Side-chain swaps in a nanobody against an IS110-like transposase

The target was a bacterial transposase IS110-like N-terminal domain-containing protein.

Target sequence: MNYTQNEKIEQVTDSTMVVGVDIGSQIHYARAFDNRGRELTKRIFSFHNDLEGFNSFNLWAETLKTENKKTAVLIGCEPTGHYWFAFVKYVNDHQKRLVMVNPFSVKKIKELDDNSPKKTDSKDPKTIAKLVVDGRYSIPYMPEGIYAEIRDLVYSREPIWII

Starting nanobody, numbered sequentially along the chain: QVQLQESGGGLVQAGGSLRLSCAASGSTFGIYIMGWYRQAPGKEREFVAAITDGLKPGYADSVKGRFTISRDNAKNTVYLQMNSLKPEDTAVYYCAVLRRGPRYTSYWGQGTQVTVSS

Here is the predicted structure of the unmutated complex.
Amino acid sequence: MNYTQNEKIEQVTDSTMVVGVDIGSQIHYARAFDNRGRELTKRIFSFHNDLEGFNSFNLWAETLKTENKKTAVLIGCEPTGHYWFAFVKYVNDHQKRLVMVNPFSVKKIKELDDNSPKKTDSKDPKTIAKLVVDGRYSIPYMPEGIYAEIRDLVYSREPIWII
Amino acid sequence: QVQLQESGGGLVQAGGSLRLSCAASGSTFGIYIMGWYRQAPGKEREFVAAITDGLKPGYADSVKGRFTISRDNAKNTVYLQMNSLKPEDTAVYYCAVLRRGPRYTSYWGQGTQVTVSS
Repeated sequence: MNYTQNEKIEQVTDSTMVVGVDIGSQIHYARAFDNRGRELTKRIFSFHNDLEGFNSFNLWAETLKTENKKTAVLIGCEPTGHYWFAFVKYVNDHQKRLVMVNPFSVKKIKELDDNSPKKTDSKDPKTIAKLVVDGRYSIPYMPEGIYAEIRDLVYSREPIWII
Repeated sequence: QVQLQESGGGLVQAGGSLRLSCAASGSTFGIYIMGWYRQAPGKEREFVAAITDGLKPGYADSVKGRFTISRDNAKNTVYLQMNSLKPEDTAVYYCAVLRRGPRYTSYWGQGTQVTVSS
């Protein structure tokens, strides 16, 4: 249950696609990487914080996994308020693994990595994925009552997509 | 942007076959992934199959060997050949498209009903 950092690093194999997800209130952002931190995508993927957005994320992730000859997906995200709860529930229900990275660590790595204060609305899925590859993550805990509350909120929404 | 029209659903006996089609229209430049999801009554929508513009297919384990996805890039149309159908395949089947652009953008169809009787 409690893994060492070395054991966490070993969870990311050459067959693992690591997905860094930056959690927003209405929109989440994702980028995919291999076990060495090399980006597998040329563009950031965005999806709404609702069931149709989560299904779009799954389509994207499953296709990239197969295209890049990976057999597993490990998703990392930074907790932001309660907005990540629905996504975590969805990911667990669809048999993908999700882990959490510390927001303080995200901020520190970003400052070291680029030496640039460049801010973007797409935030930092790359930094999140780097932390996951390095074994710097934790297993999220979600009380049972939170799952029921999230299920009601997510499944009662009817997103309007541009047709 | 992109409008999706599914067709080919219906009622079939177990062991039978159906072929679904989904045609994309509108702003179809840059369509990267076309695929299918399904949703059974009382269940969440689940991935079935997808295919890239390079014609590389992927399948959910539950349909491998029974379903074949294919794609006509010139017509922006994806097909799902469903053989050896089981009652568990009963669902609304939704077409899904992932389009390249400044960001990837997804589009979803309204769905077509597939009912497999025992």

None of these binders was made or assayed, so every structure and binding effect described is a computed prediction.

1. The first trial swapped R to H at position 100 and S to K at position 106, both in the binder's CDR3, and was predicted to be harmful. Neither design could be placed reliably on the target, so no contacts explained the result. The starting nanobody remained the reference, the best design so far.

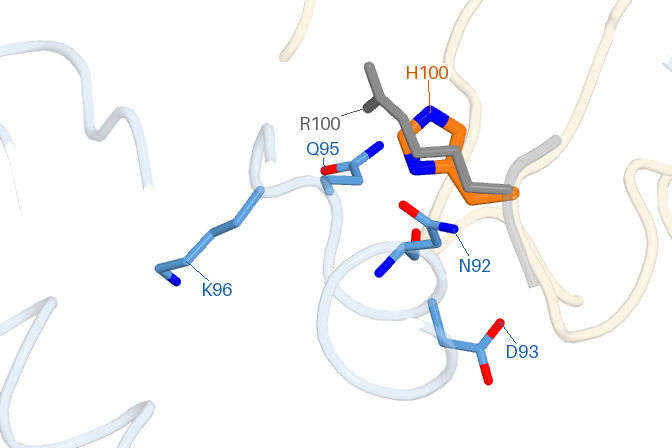
R to H at position 100 near target N92, D93, Q95 and K96, with the old binder overlaid on the new pose (old side chain gray, new orange, target residues blue). Here and below, any dashes link polar atoms that lie close in one sampled model; the text follows the consensus of the predictions, so the two can differ.

2. Swapping P to A at position 102 and S to E at position 106, again in CDR3, was also predicted to be harmful. The binding geometry stayed too uncertain to suggest a cause, and both swaps were dropped.

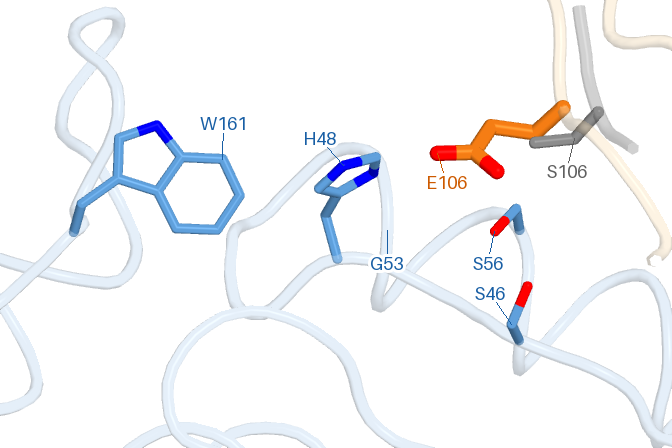
S to E at position 106, with target S46, H48, G53 and S56.

3. A to Q at position 50 in CDR2, paired with Y to V at position 107 in CDR3, came out as harmful in the prediction. There was still no dependable pose to interpret, and the reference stood.

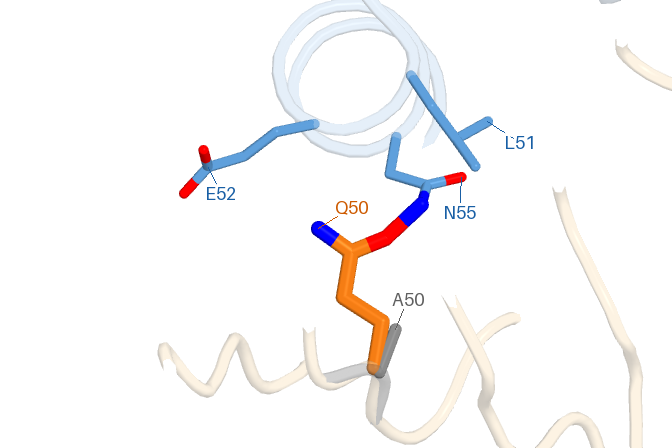
A to Q at position 50, overlaid near target L51, E52 and N55.

4. A single CDR2 swap, Y to M at position 59, was predicted to be helpful. The tyrosine had belonged to a binder with no settled placement, and the slimmer, flexible methionine made no consistent contact with the target, leaving the gain unexplained. This variant became the reference.

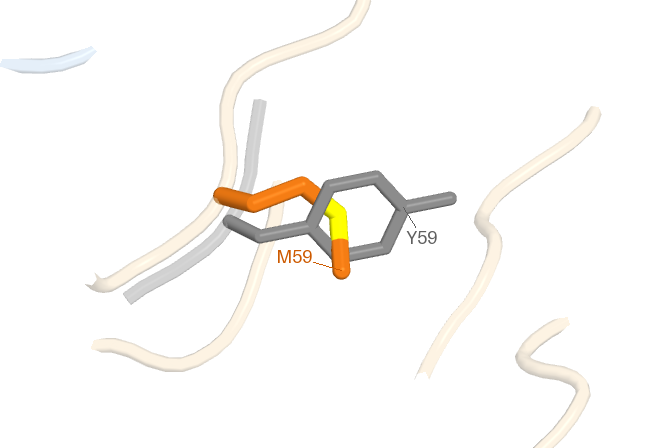
Y to M at position 59, with no target residue near enough to draw.

5. Together, K to R at position 56, P to A at position 57 and R to Y at position 103 were predicted to be helpful. In CDR2, where K56 had lacked a stable partner, R56 lay against target E67, though near the target's positive K69. Binder A57 grazed target T66 as the proline had. In CDR3, Y103 touched target I44 and S46 more lightly than the arginine, and binder R100 no longer pressed against target R43. Less crowding of positive charges may have helped, but no swap was tested alone. All three were carried forward.

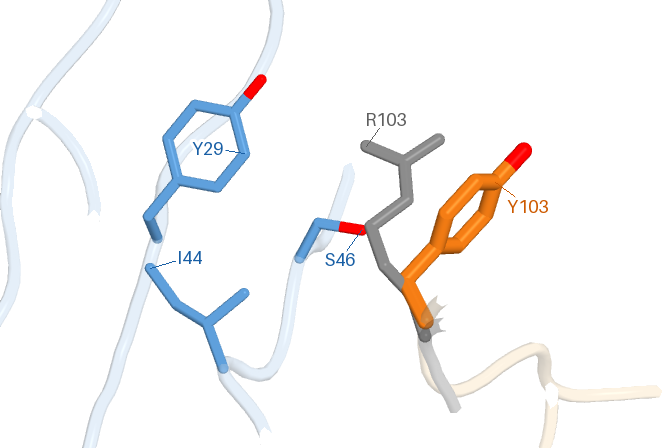
R to Y at position 103, with target Y29, I44 and S46.

6. I to M at position 33 and Y to G at position 104 were predicted to be very harmful. In the reference, I33 of CDR1 rested on L59 and T63 of a target helix, while Y104 covered target R43 and F45. The variant had no reliable pose. Removing an aromatic ring and reshaping a branched hydrophobic residue may have weakened both patches at once, and neither swap was kept.

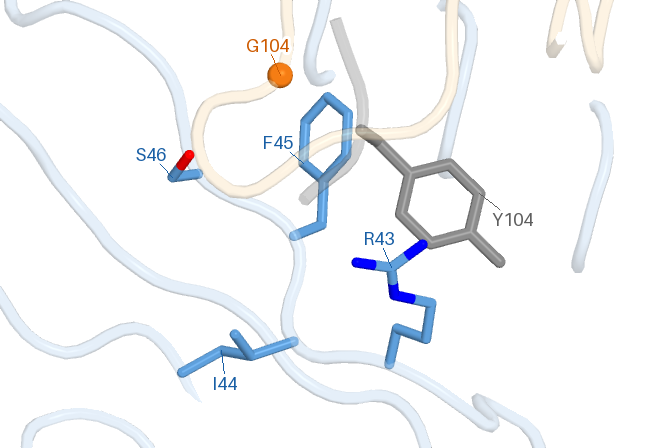
Y to G at position 104, with target R43, I44, F45 and S46.

7. The pairing of T to F at position 52 with Y to F at position 104 was predicted to be very helpful. Binder T52 had reached only target E67, whereas F52 spread across T63, L64 and E67. Binder F104 kept the contacts with target R43 and F45 and added S46, including a hydrogen bond between their backbones. The pose shifted, bringing binder I33 onto target W60 and the binder's framework F47 onto target T63 and T66, at the cost of hydrogen bonds from binder Y32 and Y37. Broader nonpolar packing plausibly outweighed those losses. Both swaps entered the reference.

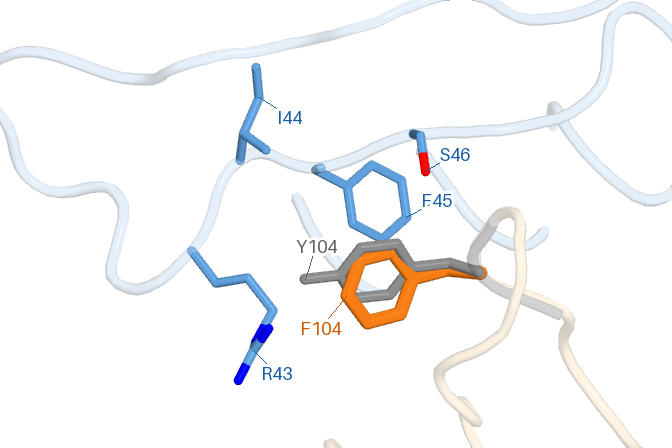
Y to F at position 104, overlaid near target R43, I44, F45 and S46.

8. This trial combined A to P at position 57, R to E at position 100 and F to Y at position 104, and was predicted to be strongly harmful. Binder position 57 skimmed target E67 either way. In the reference, R100 again lay against target R43, and E100 replaced that like-charge pairing with a salt bridge, joined by another from binder D53. Binder Y104 retained target F45 and S46 and gained a backbone hydrogen bond to target S56, but left R43. These mostly favorable-looking contacts did not explain the large loss, and the swaps were discarded.

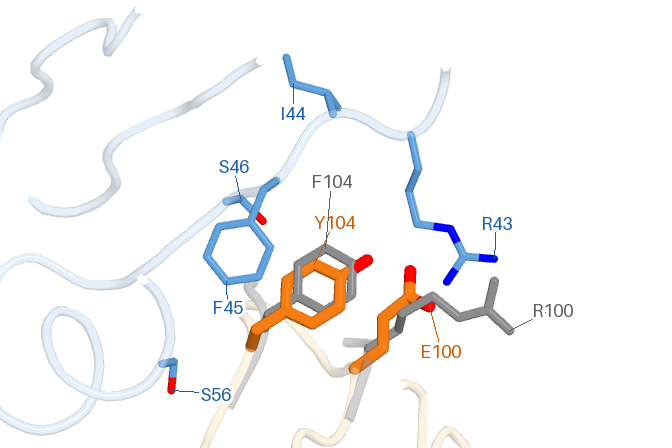
F to Y at position 104 and R to E at position 100, with target R43, F45, S46 and S56.

9. F to T at position 52, made alongside R to D at position 100, was predicted to be very harmful. Binder D100 formed a salt bridge with target R43, but the small threonine lost target L64 and only brushed T63 and E67. Binder I33, F47 and M59 each gave up a helix contact too, although W108 gained one with target N55. The charge pair apparently could not make up for a looser fit along the helix, and the reference was unchanged.

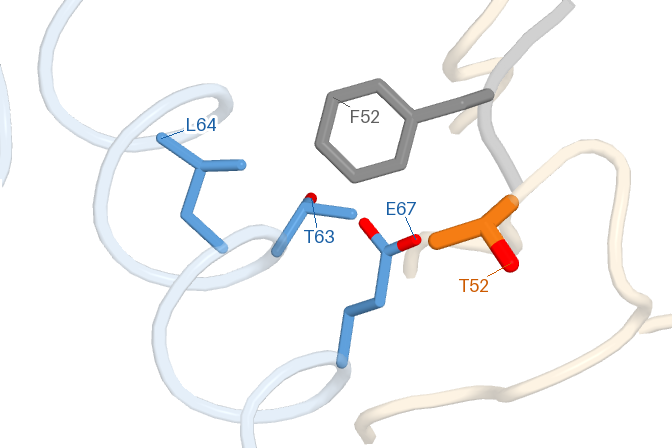
F to T at position 52, with target T63, L64 and E67.

10. The prediction for I to V at position 33 with L to W at position 98 was that they were severely harmful. Binder I33 had nestled against target L59, W60 and T63, and binder L98 against target F45, S56 and W60. With one shortened and the other much enlarged, no trustworthy pose remained. This hydrophobic patch may demand a close match in size, though either swap could have been responsible. Both were set aside.

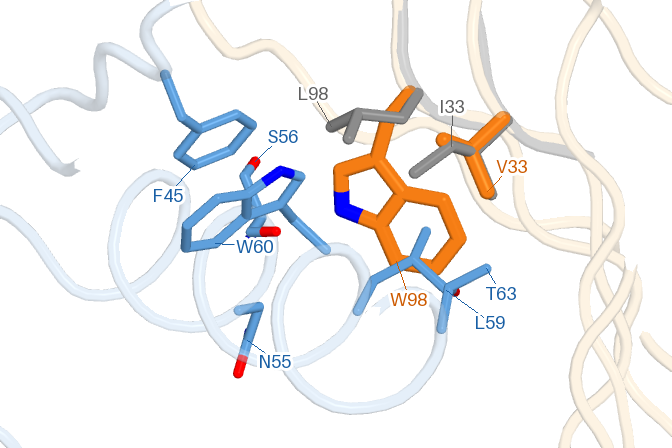
L to W at position 98 and I to V at position 33, overlaid near target F45, S56, L59, W60 and T63.

11. Swapping F to D at position 29 and R to A at position 100 was predicted to be helpful. Position 29, in CDR1, had no persistent target contact before or after. Binder A100 only grazed target R43, where the arginine had pressed one positive charge against another. Relief of that repulsion was a reasonable explanation, although an indirect effect of D29 could not be excluded. The pair was carried into the reference.

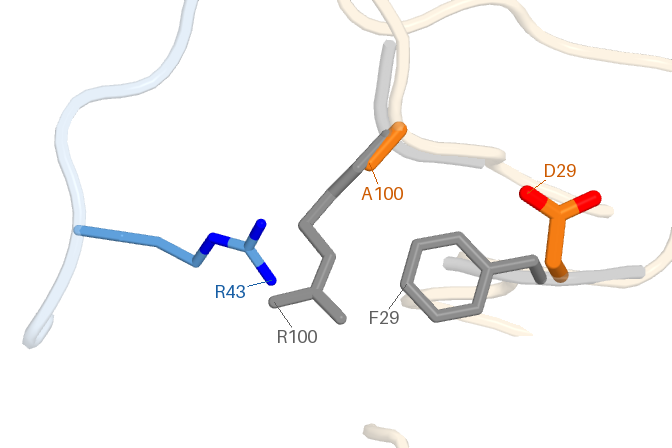
R to A at position 100 and F to D at position 29, with target R43.

12. Y to F at position 103 plus F to A at position 104 was predicted to be very harmful. By now binder Y103 lay across target I27, S46, F47 and H48, while F104 covered target R43 and F45 and bonded to the S46 backbone. The variant could not be positioned with confidence, perhaps because losing a hydroxyl and a ring undermined the hold of CDR3 on this strand. The reference stayed.

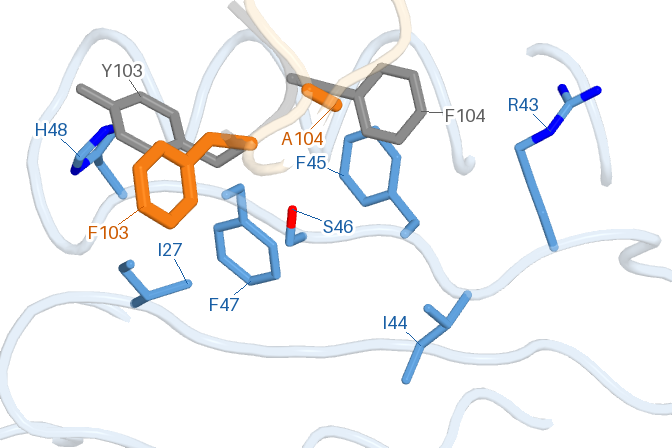
F to A at position 104 and Y to F at position 103, with target I27 and R43 through H48.

13. In combination, R to S at position 56, G to A at position 58 and Y to F at position 103 were predicted to be highly harmful. The serine offered target E67 a hydrogen bond in place of the arginine's packing and salt bridge. Binder A58 sat more fully on target T63, T66 and E67 than the glycine, yet hydrogen bonds from binder Y37 to target N58 and binder M59 to target T66 disappeared. Binder F103 kept only target I27 and H48. Any of these losses could have mattered, and no swap was retained.

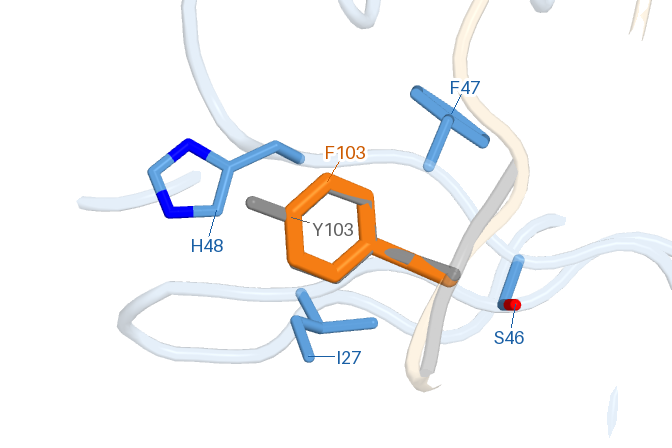
Y to F at position 103, with target I27, S46, F47 and H48.

14. I to T at position 33 and F to G at position 104 were together predicted to be very harmful. The more polar T33 still met target L59 and T63 but lost W60. Binder G104 merely brushed the target strand, without the backbone bond to S46. As the pose shifted, binder Y32 and F47 lost packing and R56 approached the like-charged target K69. Reduced hydrophobic contact probably contributed, and the reference held.

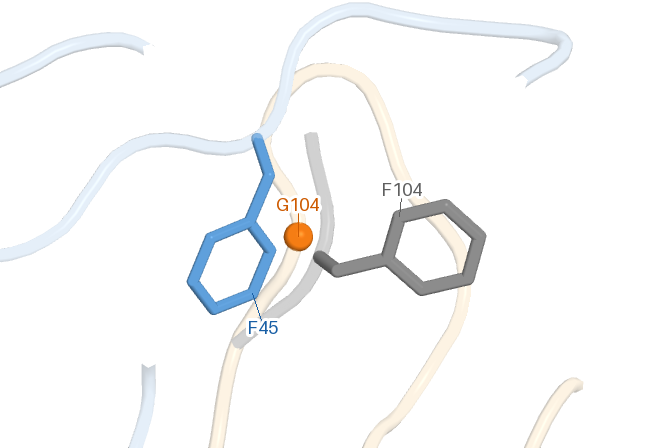
F to G at position 104, overlaid near target F45.

15. On its own, F to Q at position 52 was predicted to be strongly harmful. The ring had covered target T63, L64 and E67, and with glutamine the binder had no dependable pose. This isolated swap suggested that the site prefers a broad nonpolar face to a flexible polar chain. F52 was kept.

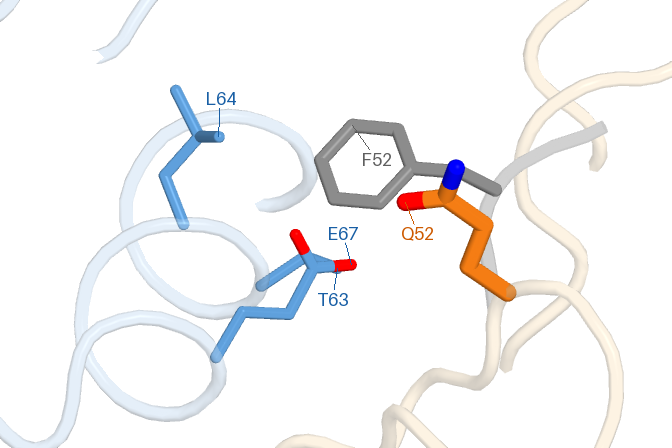
F to Q at position 52, with target T63, L64 and E67.

16. A to K at position 57, with Y to F at position 103, was predicted to be very harmful. Despite its positive charge, K57 hardly engaged target E67, much like the alanine. Binder F103 retained target I27 but lost S46, F47 and H48, and binder Y32 came off target R43. The tyrosine hydroxyl may help seat the ring, although its removal was never tried alone. Both swaps were rejected.

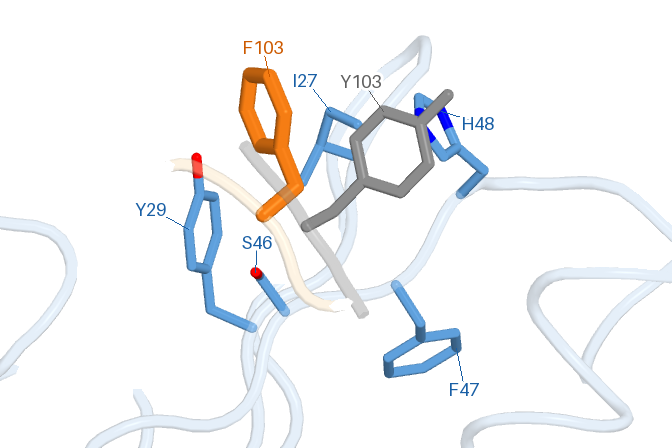
Y to F at position 103, with target I27, Y29, S46, F47 and H48.

The best design overall came from trial 11 and was predicted to bind far better than the start. It carried D29, F52, R56, A57, M59, A100, Y103 and F104.

Final sequence: QVQLQESGGGLVQAGGSLRLSCAASGSTDGIYIMGWYRQAPGKEREFVAAIFDGLRAGMADSVKGRFTISRDNAKNTVYLQMNSLKPEDTAVYYCAVLRAGPYFTSYWGQGTQVTVSS

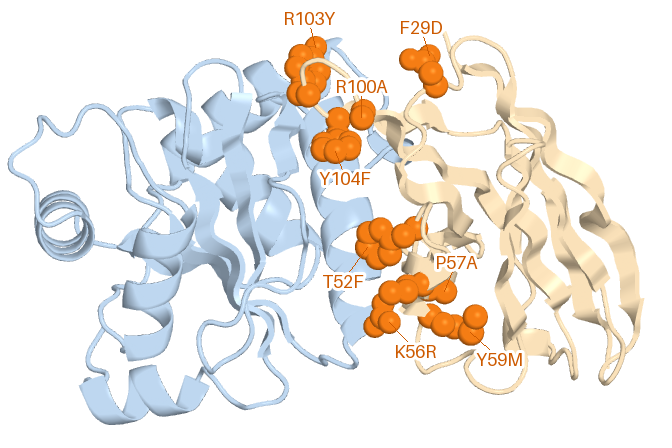
The final complex, with the target pale blue, the binder pale orange and side chains that differ from the start as orange spheres.

The predictions favored a binder that covered two neighboring target surfaces. On the helix from S56 to E67, they favored medium-sized aliphatic residues at binder positions 33 and 98, an aromatic ring at 52, and an arginine at 56 to pair with target E67, supported by binder Y37, F47, A50 and the backbone of M59. Along target R43 to H48, they favored tyrosine at binder position 103 and phenylalanine at 104, with a small neutral residue at 100.

Designs fared poorly when they lost the ring at 52 or 104, altered 33 or 98, or removed the hydroxyl at 103, although of these only position 52 was tested singly. Salt bridges to target R43 did not rescue the designs that gained them, so the predictions favored preserving close hydrophobic and aromatic packing over adding charge pairs there.